# Changing a helical minibinder against yeast YCR090C

The target is YCR090C, a UPF0587 family protein from Saccharomyces cerevisiae. Its binding site lies mostly on strands, where tyrosines sit among acidic side chains.

Target sequence: MPLFLVLKATLSENVTKVSIENTNESRAEFAFDLQCTSCRELHDSKVIINTFEEYAMPASKGTASFLMKCKFCSKELSVNLCAFEDEYLTDQSDDKWAKIKDVRKKHGLSKVKEDSFIPLSLDCRGCELIKFYPDTITFEVSLSSGKVMSCQLEDNEWYDYDDNLGEEVTMTDFSSSIIKGK

Starting binder, 76 residues: LEEEIREMAQAIQEAIQELMAQLQELERMLSGFSPEVRQAVMQEAYKEFQKVLRVMVKARQALEALAERERRRRRQ

Predicted complex (target, then binder):
Amino acid sequence: MPLFLVLKATLSENVTKVSIENTNESRAEFAFDLQCTSCRELHDSKVIINTFEEYAMPASKGTASFLMKCKFCSKELSVNLCAFEDEYLTDQSDDKWAKIKDVRKKHGLSKVKEDSFIPLSLDCRGCELIKFYPDTITFEVSLSSGKVMSCQLEDNEWYDYDDNLGEEVTMTDFSSSIIKGK
Amino acid sequence: LEEEIREMAQAIQEAIQELMAQLQELERMLSGFSPEVRQAVMQEAYKEFQKVLRVMVKARQALEALAERERRRRRQ
């Protein structure tokens, strides 16, 4: 059953678009708490996973974004991350929202509102990702002035200033959840 | 009282603009240094600017909320 990472934040009115900087040259490293589903033990450190690295699975021909053996019960655990939505558009009248909603419906995500962004789908085998940490992520924030800024959150907040508008730019009250889809 | 609160909020907005101007002046003062030194200094200065900006924006928002509460009180 696929899982999805859902992000939400309060954005200043001058923000038109938010995306995650994630290219082969500048990889997004996604940080999570991981729990084994067999023995229920929580992994003692955050796991860091990107969408570019692939690891061969010992007992199969497939690959995984992250692979380990549980330290407590020795079961093999794997996670595959796939990019899902490319960007968050603050203008809900934008034609792209119709397609975004249609895709969400097909994946059992109709309950996710237009105030949220779903950058990843997650396929977890033998484990569960239970908490996301945004500290390692660089967000790209597009402004009504046409400026694009790099955003790194600290304590779920980011404050900056747009010289072109003479206004501050903010991302506050950041939160995340991991939900089940189709 | 509402007027005084709005004057304080405006003063903070002006202080934010002055801080940004000082950051730009710092960059100009570094023109005689190598690009590597300018970048390193400006990265640290910008990081501190963001911390100060956070405090100033929160203070201005609190004052604006207070002014709005005072305006509603006077309309009763």

At the outset, binder helix 2 lies across the target's Glu157, Tyr159, Asp160, Tyr161 and Glu168, while helix 1 meets Tyr161 and the loop residue Asp163. All structures and binding outcomes here are predicted, not measured.

## R60K

The binder's Arg60, on helix 2, forms a salt bridge with target Glu168. The predicted effect of R60K is stronger binding, and this mutant becomes the working design.

Lys60 makes the same bridge with a smaller charged group, so the contacts leave the gain unexplained.

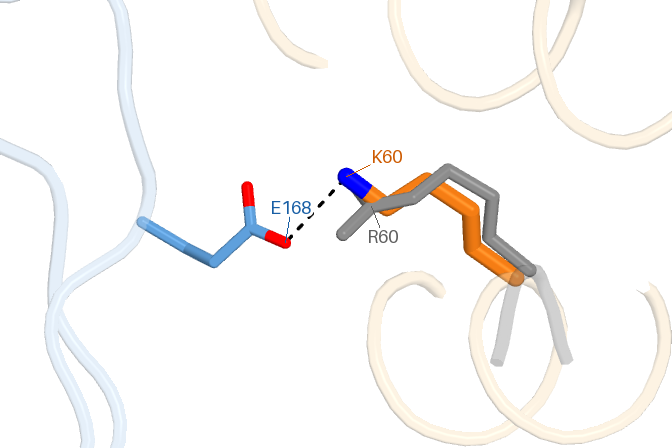
R60K beside target Glu168, with the old side chain gray, the new one orange and target residues blue. These views use one predicted model apiece and draw its polar contacts as dashes; the discussion ignores those that don't recur across predictions.

## Q50N

Gln50, on binder helix 2, hydrogen-bonds to target Asp160. With Q50N, the binder is expected to bind far less tightly, so Gln50 stays.

No reliable binding pose emerges. Asparagine offers the same amide one methylene shorter, which suggests that reaching Asp160 takes glutamine's full length.

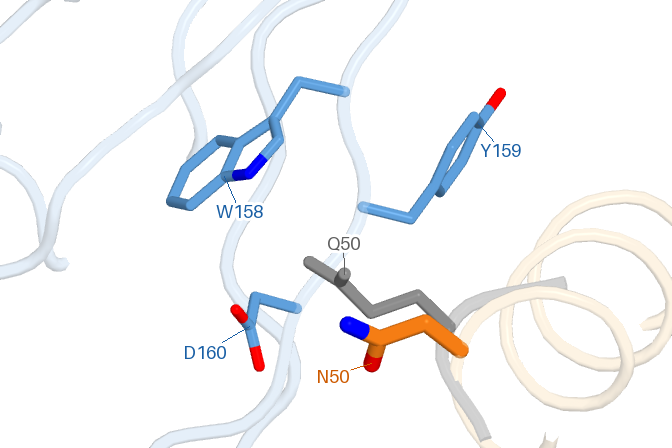
Q50N with target Trp158, Tyr159 and Asp160.

## Q50N/R54Q

This mutant pairs Q50N with a change at binder Arg54, which bridges to target Glu157 and rests on Tyr159. Modelled binding appears greatly diminished, and both changes are dropped.

The pose is again uncertain. Q50N does that alone, so we cannot tell what removing the charge of Arg54 costs.

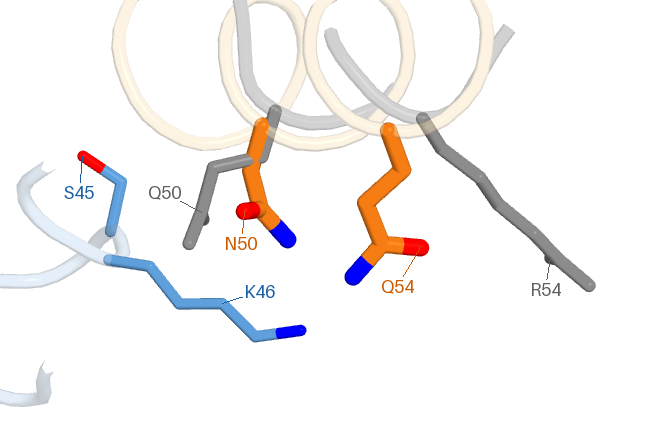
Q50N/R54Q with target Ser45 and Lys46, the old binder overlaid on the new pose.

## Q17Y

Gln17, on binder helix 1, only grazes target Tyr161 and Gly166. Built from the working design, Q17Y is predicted to be the weaker binder and is set aside.

Tyr17 packs against both residues and hydrogen-bonds to the Gly166 backbone, while binder Gln13 and Ile16 reach Glu168. However, binder Gln24 loses its bond to Asp163, Leu53 its packing on Tyr161, and Lys58 its packing on Tyr159. Accommodating the ring probably shifts the helices at the expense of better contacts.

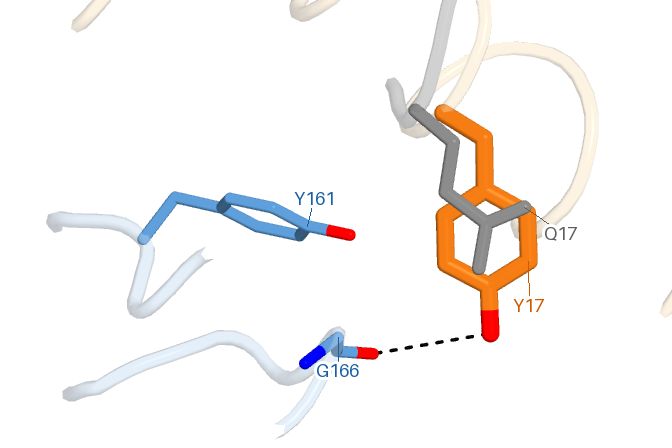
Q17Y with target Tyr161 and Gly166.

## Y46H/Q61W

On binder helix 2, Tyr46 packs against and hydrogen-bonds to target Asp160, while Gln61 has no lasting partner. The predicted effect of Y46H/Q61W is stronger binding, and both changes carry forward.

His46 keeps the hydrogen bond, and Trp61 lies against target Tyr159 and Thr170, although binder Leu53 slips off Tyr161. Surface buried by the broad indole is a plausible source of the gain, but neither change is tested alone.

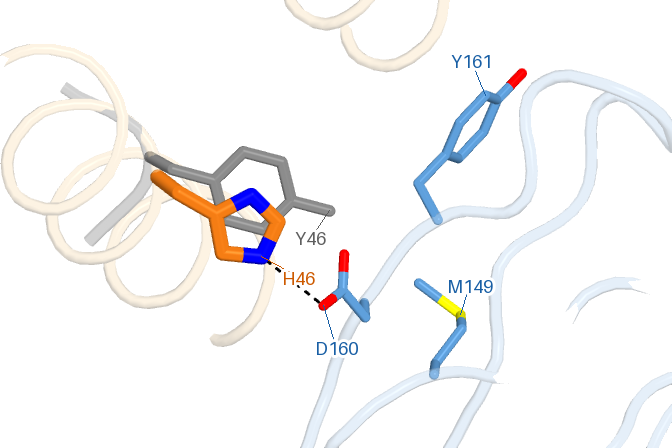
Y46H with target Met149, Asp160 and Tyr161.

## F49N

Phe49, on binder helix 2, leans on target Tyr161. With F49N, the binder is expected to bind about as tightly, and the working design keeps Phe49.

Asn49 makes no persistent contact, while binder Gln13 gains a hydrogen bond to Glu168. Either the phenyl ring contributes little or the new bond compensates.

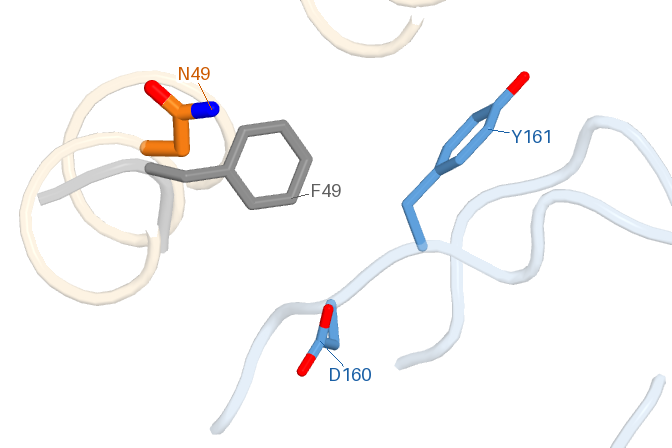
F49N with target Asp160 and Tyr161.

## Q13F/M20N

On binder helix 1, Gln13 brushes target Tyr161, Gly166 and Glu168, and Met20 packs against Tyr161. With Q13F/M20N present, modelled binding appears enhanced, so the pair joins the working design.

Asn20 still meets Tyr161, and its amide adds a hydrogen bond to Asp163 that methionine cannot donate. Phe13 stays marginal, while binder Ile16 gains packing on Glu168. The new bond may help, though the two changes cannot be separated.

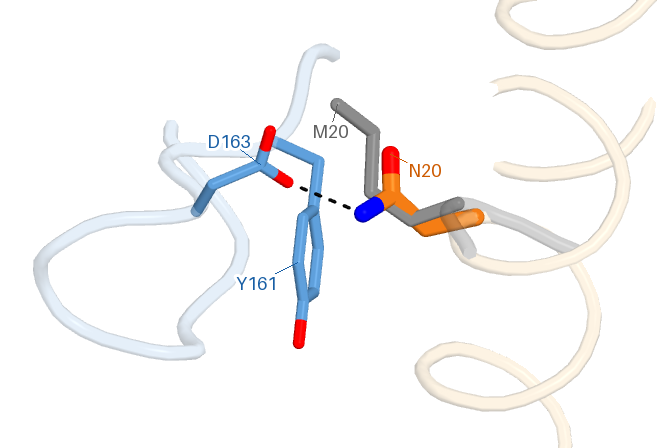
M20N with target Tyr161 and Asp163.

## F49D/L53I

Binder Phe49 touches target Tyr161, and Leu53, a turn along helix 2, covers Tyr159 and Asp160. Against the working design, F49D/L53I is computed to be much the weaker binder and is discarded.

The binder cannot be placed with confidence. Since asparagine is tolerated at 49, losing the ring seems an insufficient explanation. A negative charge near Asp160, a poorly fitting β-branch at 53, or both could be responsible.

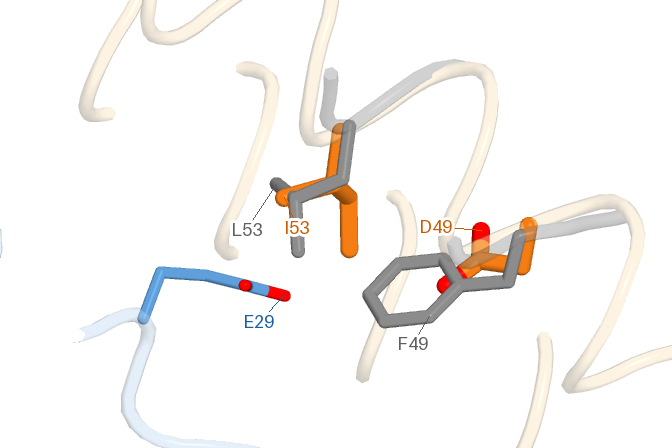
F49D/L53I with target Glu29, the old binder overlaid on the new pose.

## Q17Y/Q50W

Binder Gln17 skims target Tyr161 and Gly166, while Gln50 bonds to Asp160. The predicted effect of Q17Y/Q50W is much weaker binding, and both glutamines stay.

There is no dependable pose to inspect. Q17Y was already unfavorable in an earlier background, and tryptophan may be too bulky for the polar contact at 50.

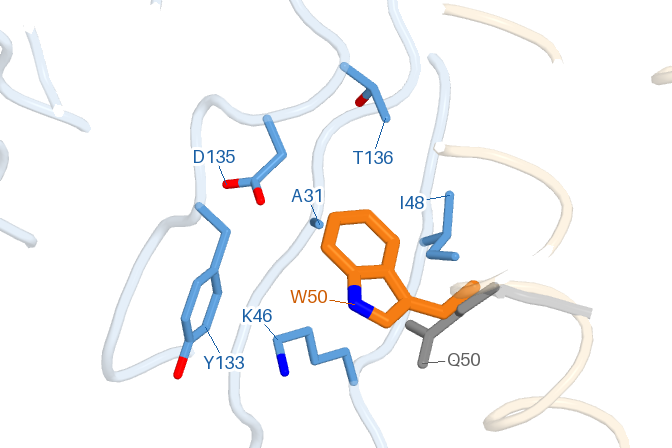
Q50W with target Ala31, Lys46, Ile48 and Tyr133, the old binder overlaid on the new pose.

## I16M/N20Y

On binder helix 1, Ile16 packs against target Tyr161 and Glu168, while Asn20 touches Tyr161 and bonds to Asp163. With I16M/N20Y, the binder is expected to bind slightly more tightly, making this the working design.

Met16 retains only Glu168, Tyr20 lies against Tyr161 and Asp163, and binder Phe13 settles onto Glu167. Broader packing may just outweigh the lost hydrogen bond.

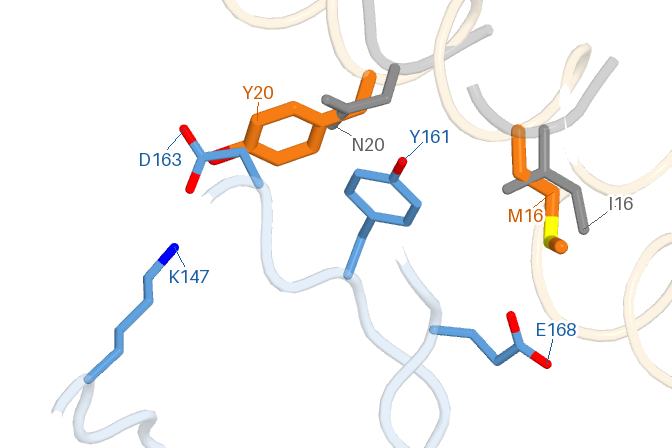
I16M/N20Y with target Lys147, Tyr161, Asp163 and Glu168.

## I5L/F13K

Also on binder helix 1, Ile5 has no regular target contact, and Phe13 rests on target Glu167. With I5L/F13K present, predicted binding appears essentially unaffected, and neither change is kept.

Leu5 remains unengaged, and Lys13 merely brushes Gly166, forming no salt bridge despite the nearby acids. Binder Met16 loses Glu168, and Trp61 loses Tyr159 and a contact it had acquired with Thr172. Why these losses cost so little is unclear.

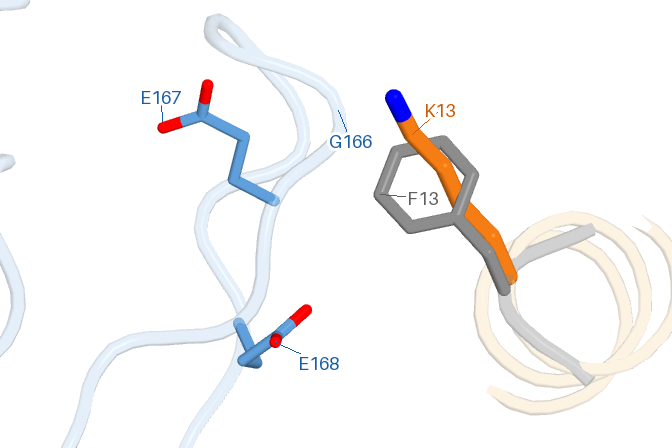
F13K with target Gly166, Glu167 and Glu168.

## H46N/L53H

Binder His46 bonds to target Asp160, and Leu53 now spans Tyr159, Asp160 and Tyr161. Built from the working design, H46N/L53H is predicted to be by far the weaker binder and is dropped.

No trustworthy pose results. Burying a polar imidazole in leucine's central position could be costly, and Asn46 may fall short of Asp160.

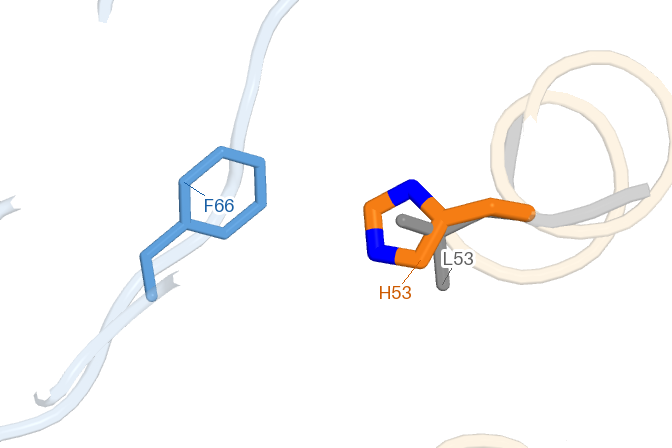
L53H with target Phe66, the old binder overlaid on the new pose.

## H46K/V57I

This mutant changes binder His46, the partner of target Asp160, and Val57, which packs from helix 2 against Tyr159 and Glu168. The computed effect of H46K/V57I is much weaker binding, so the working design stands.

Lys46 finds no stable partner despite its complementary charge, while Ile57 keeps valine's contacts. Binder Phe13 and Gln17 now engage Tyr161, and Arg54 bridges to Asp155. The lost bond at 46 or a shift forced by extra bulk at 57 may be to blame.

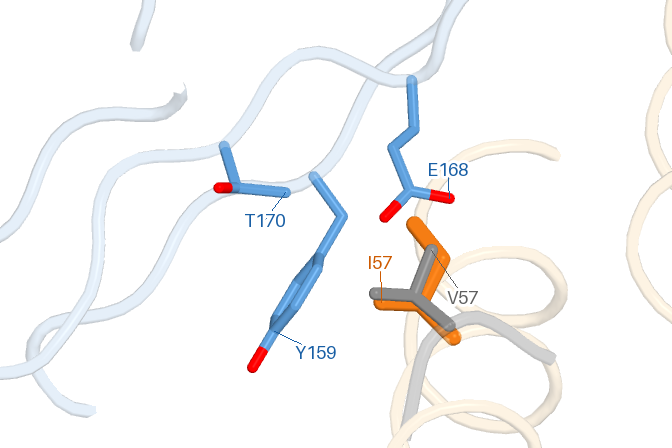
V57I with target Tyr159, Glu168 and Thr170.

## V57T/K58M

Binder Val57 sits against target Tyr159 and Glu168, and neighboring Lys58 forms a salt bridge with Glu157. With V57T/K58M, the binder is expected to bind far less tightly, and neither change carries forward.

Thr57 holds only Tyr159, which Met58 scarcely reaches. Binder Met16 loses Glu168 and Trp61 loses Thr172, though Phe13 gains Gly166. Removing the bridge and putting a hydroxyl into a packing position could both contribute.

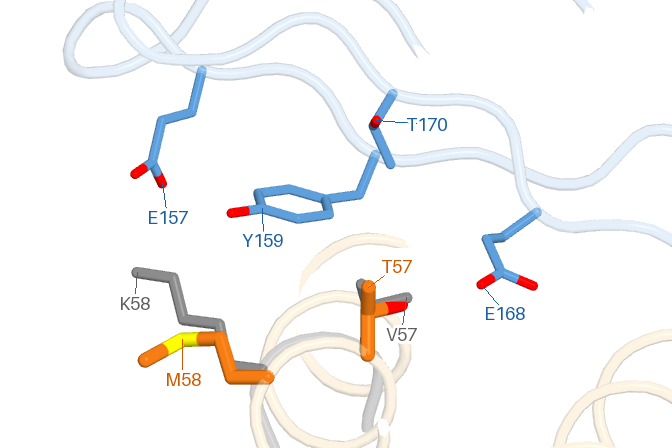
V57T/K58M with target Glu157, Tyr159, Glu168 and Thr170.

## Y20N/L53Y

Binder Tyr20 covers target Tyr161 and Asp163, and Leu53 lies across Tyr159 through Tyr161. With Y20N/L53Y present, modelled binding appears sharply diminished, and the mutant is set aside.

Asn20 touches only Tyr161, and Tyr53 loses Tyr159. Binder Phe49 leaves Tyr161, Phe13 moves from Glu167 to Gly166, and Gln50 gains packing on Asp160. Since Asn20 was acceptable earlier, the large ring at 53 is the likelier cause.

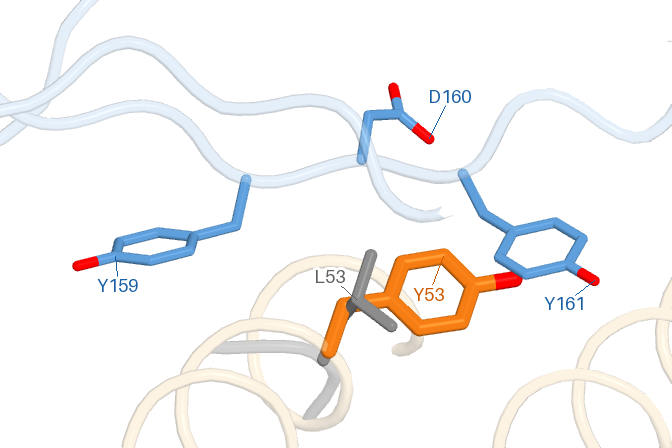
L53Y with target Tyr159, Asp160 and Tyr161.

## Q13F/I16M/M20Y/Y46H/R60K/Q61W

The best design overall is the one reached with I16M/N20Y. It is predicted to bind far better than the start, with a confidently modelled interface.

Final sequence: LEEEIREMAQAIFEAMQELYAQLQELERMLSGFSPEVRQAVMQEAHKEFQKVLRVMVKAKWALEALAERERRRRRQ

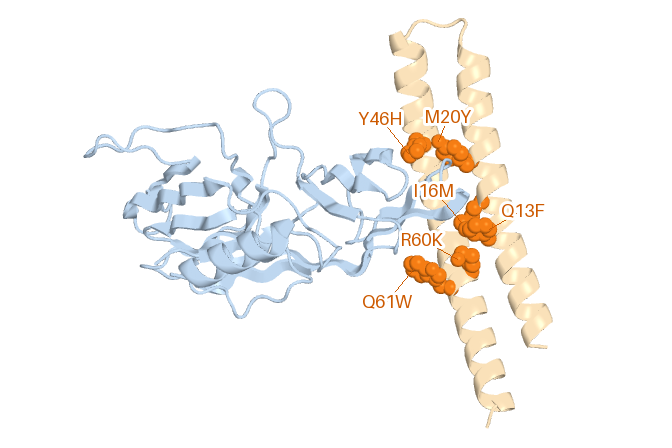
The final complex, with the target pale blue, the binder pale orange and side chains that differ from the start as orange spheres.

## What this target wants

The predictions favor a binder whose helix 2 lays medium-sized aliphatic residues, Leu53 and Val57, over the target's tyrosine-bearing strand and surrounds them with partners for its acids. His46 and Gln50 hydrogen-bond to target Asp160, Arg54 and Lys58 pair with Glu157, and Lys60 pairs with Glu168.

Around that core, they lean toward large packing groups on the binder: Trp61 over Tyr159, Thr170 and Thr172, Tyr20 over Tyr161 and Asp163, and Met16 against Glu168. Binder positions 13 and 49 appear more forgiving.

They disfavor shortening Gln50 or placing tyrosine at 17. Paired changes also warn, less specifically, against replacing Leu53 or Val57, removing the polar contacts at 46, 50 and 58, or facing this acidic site with an acid at 49.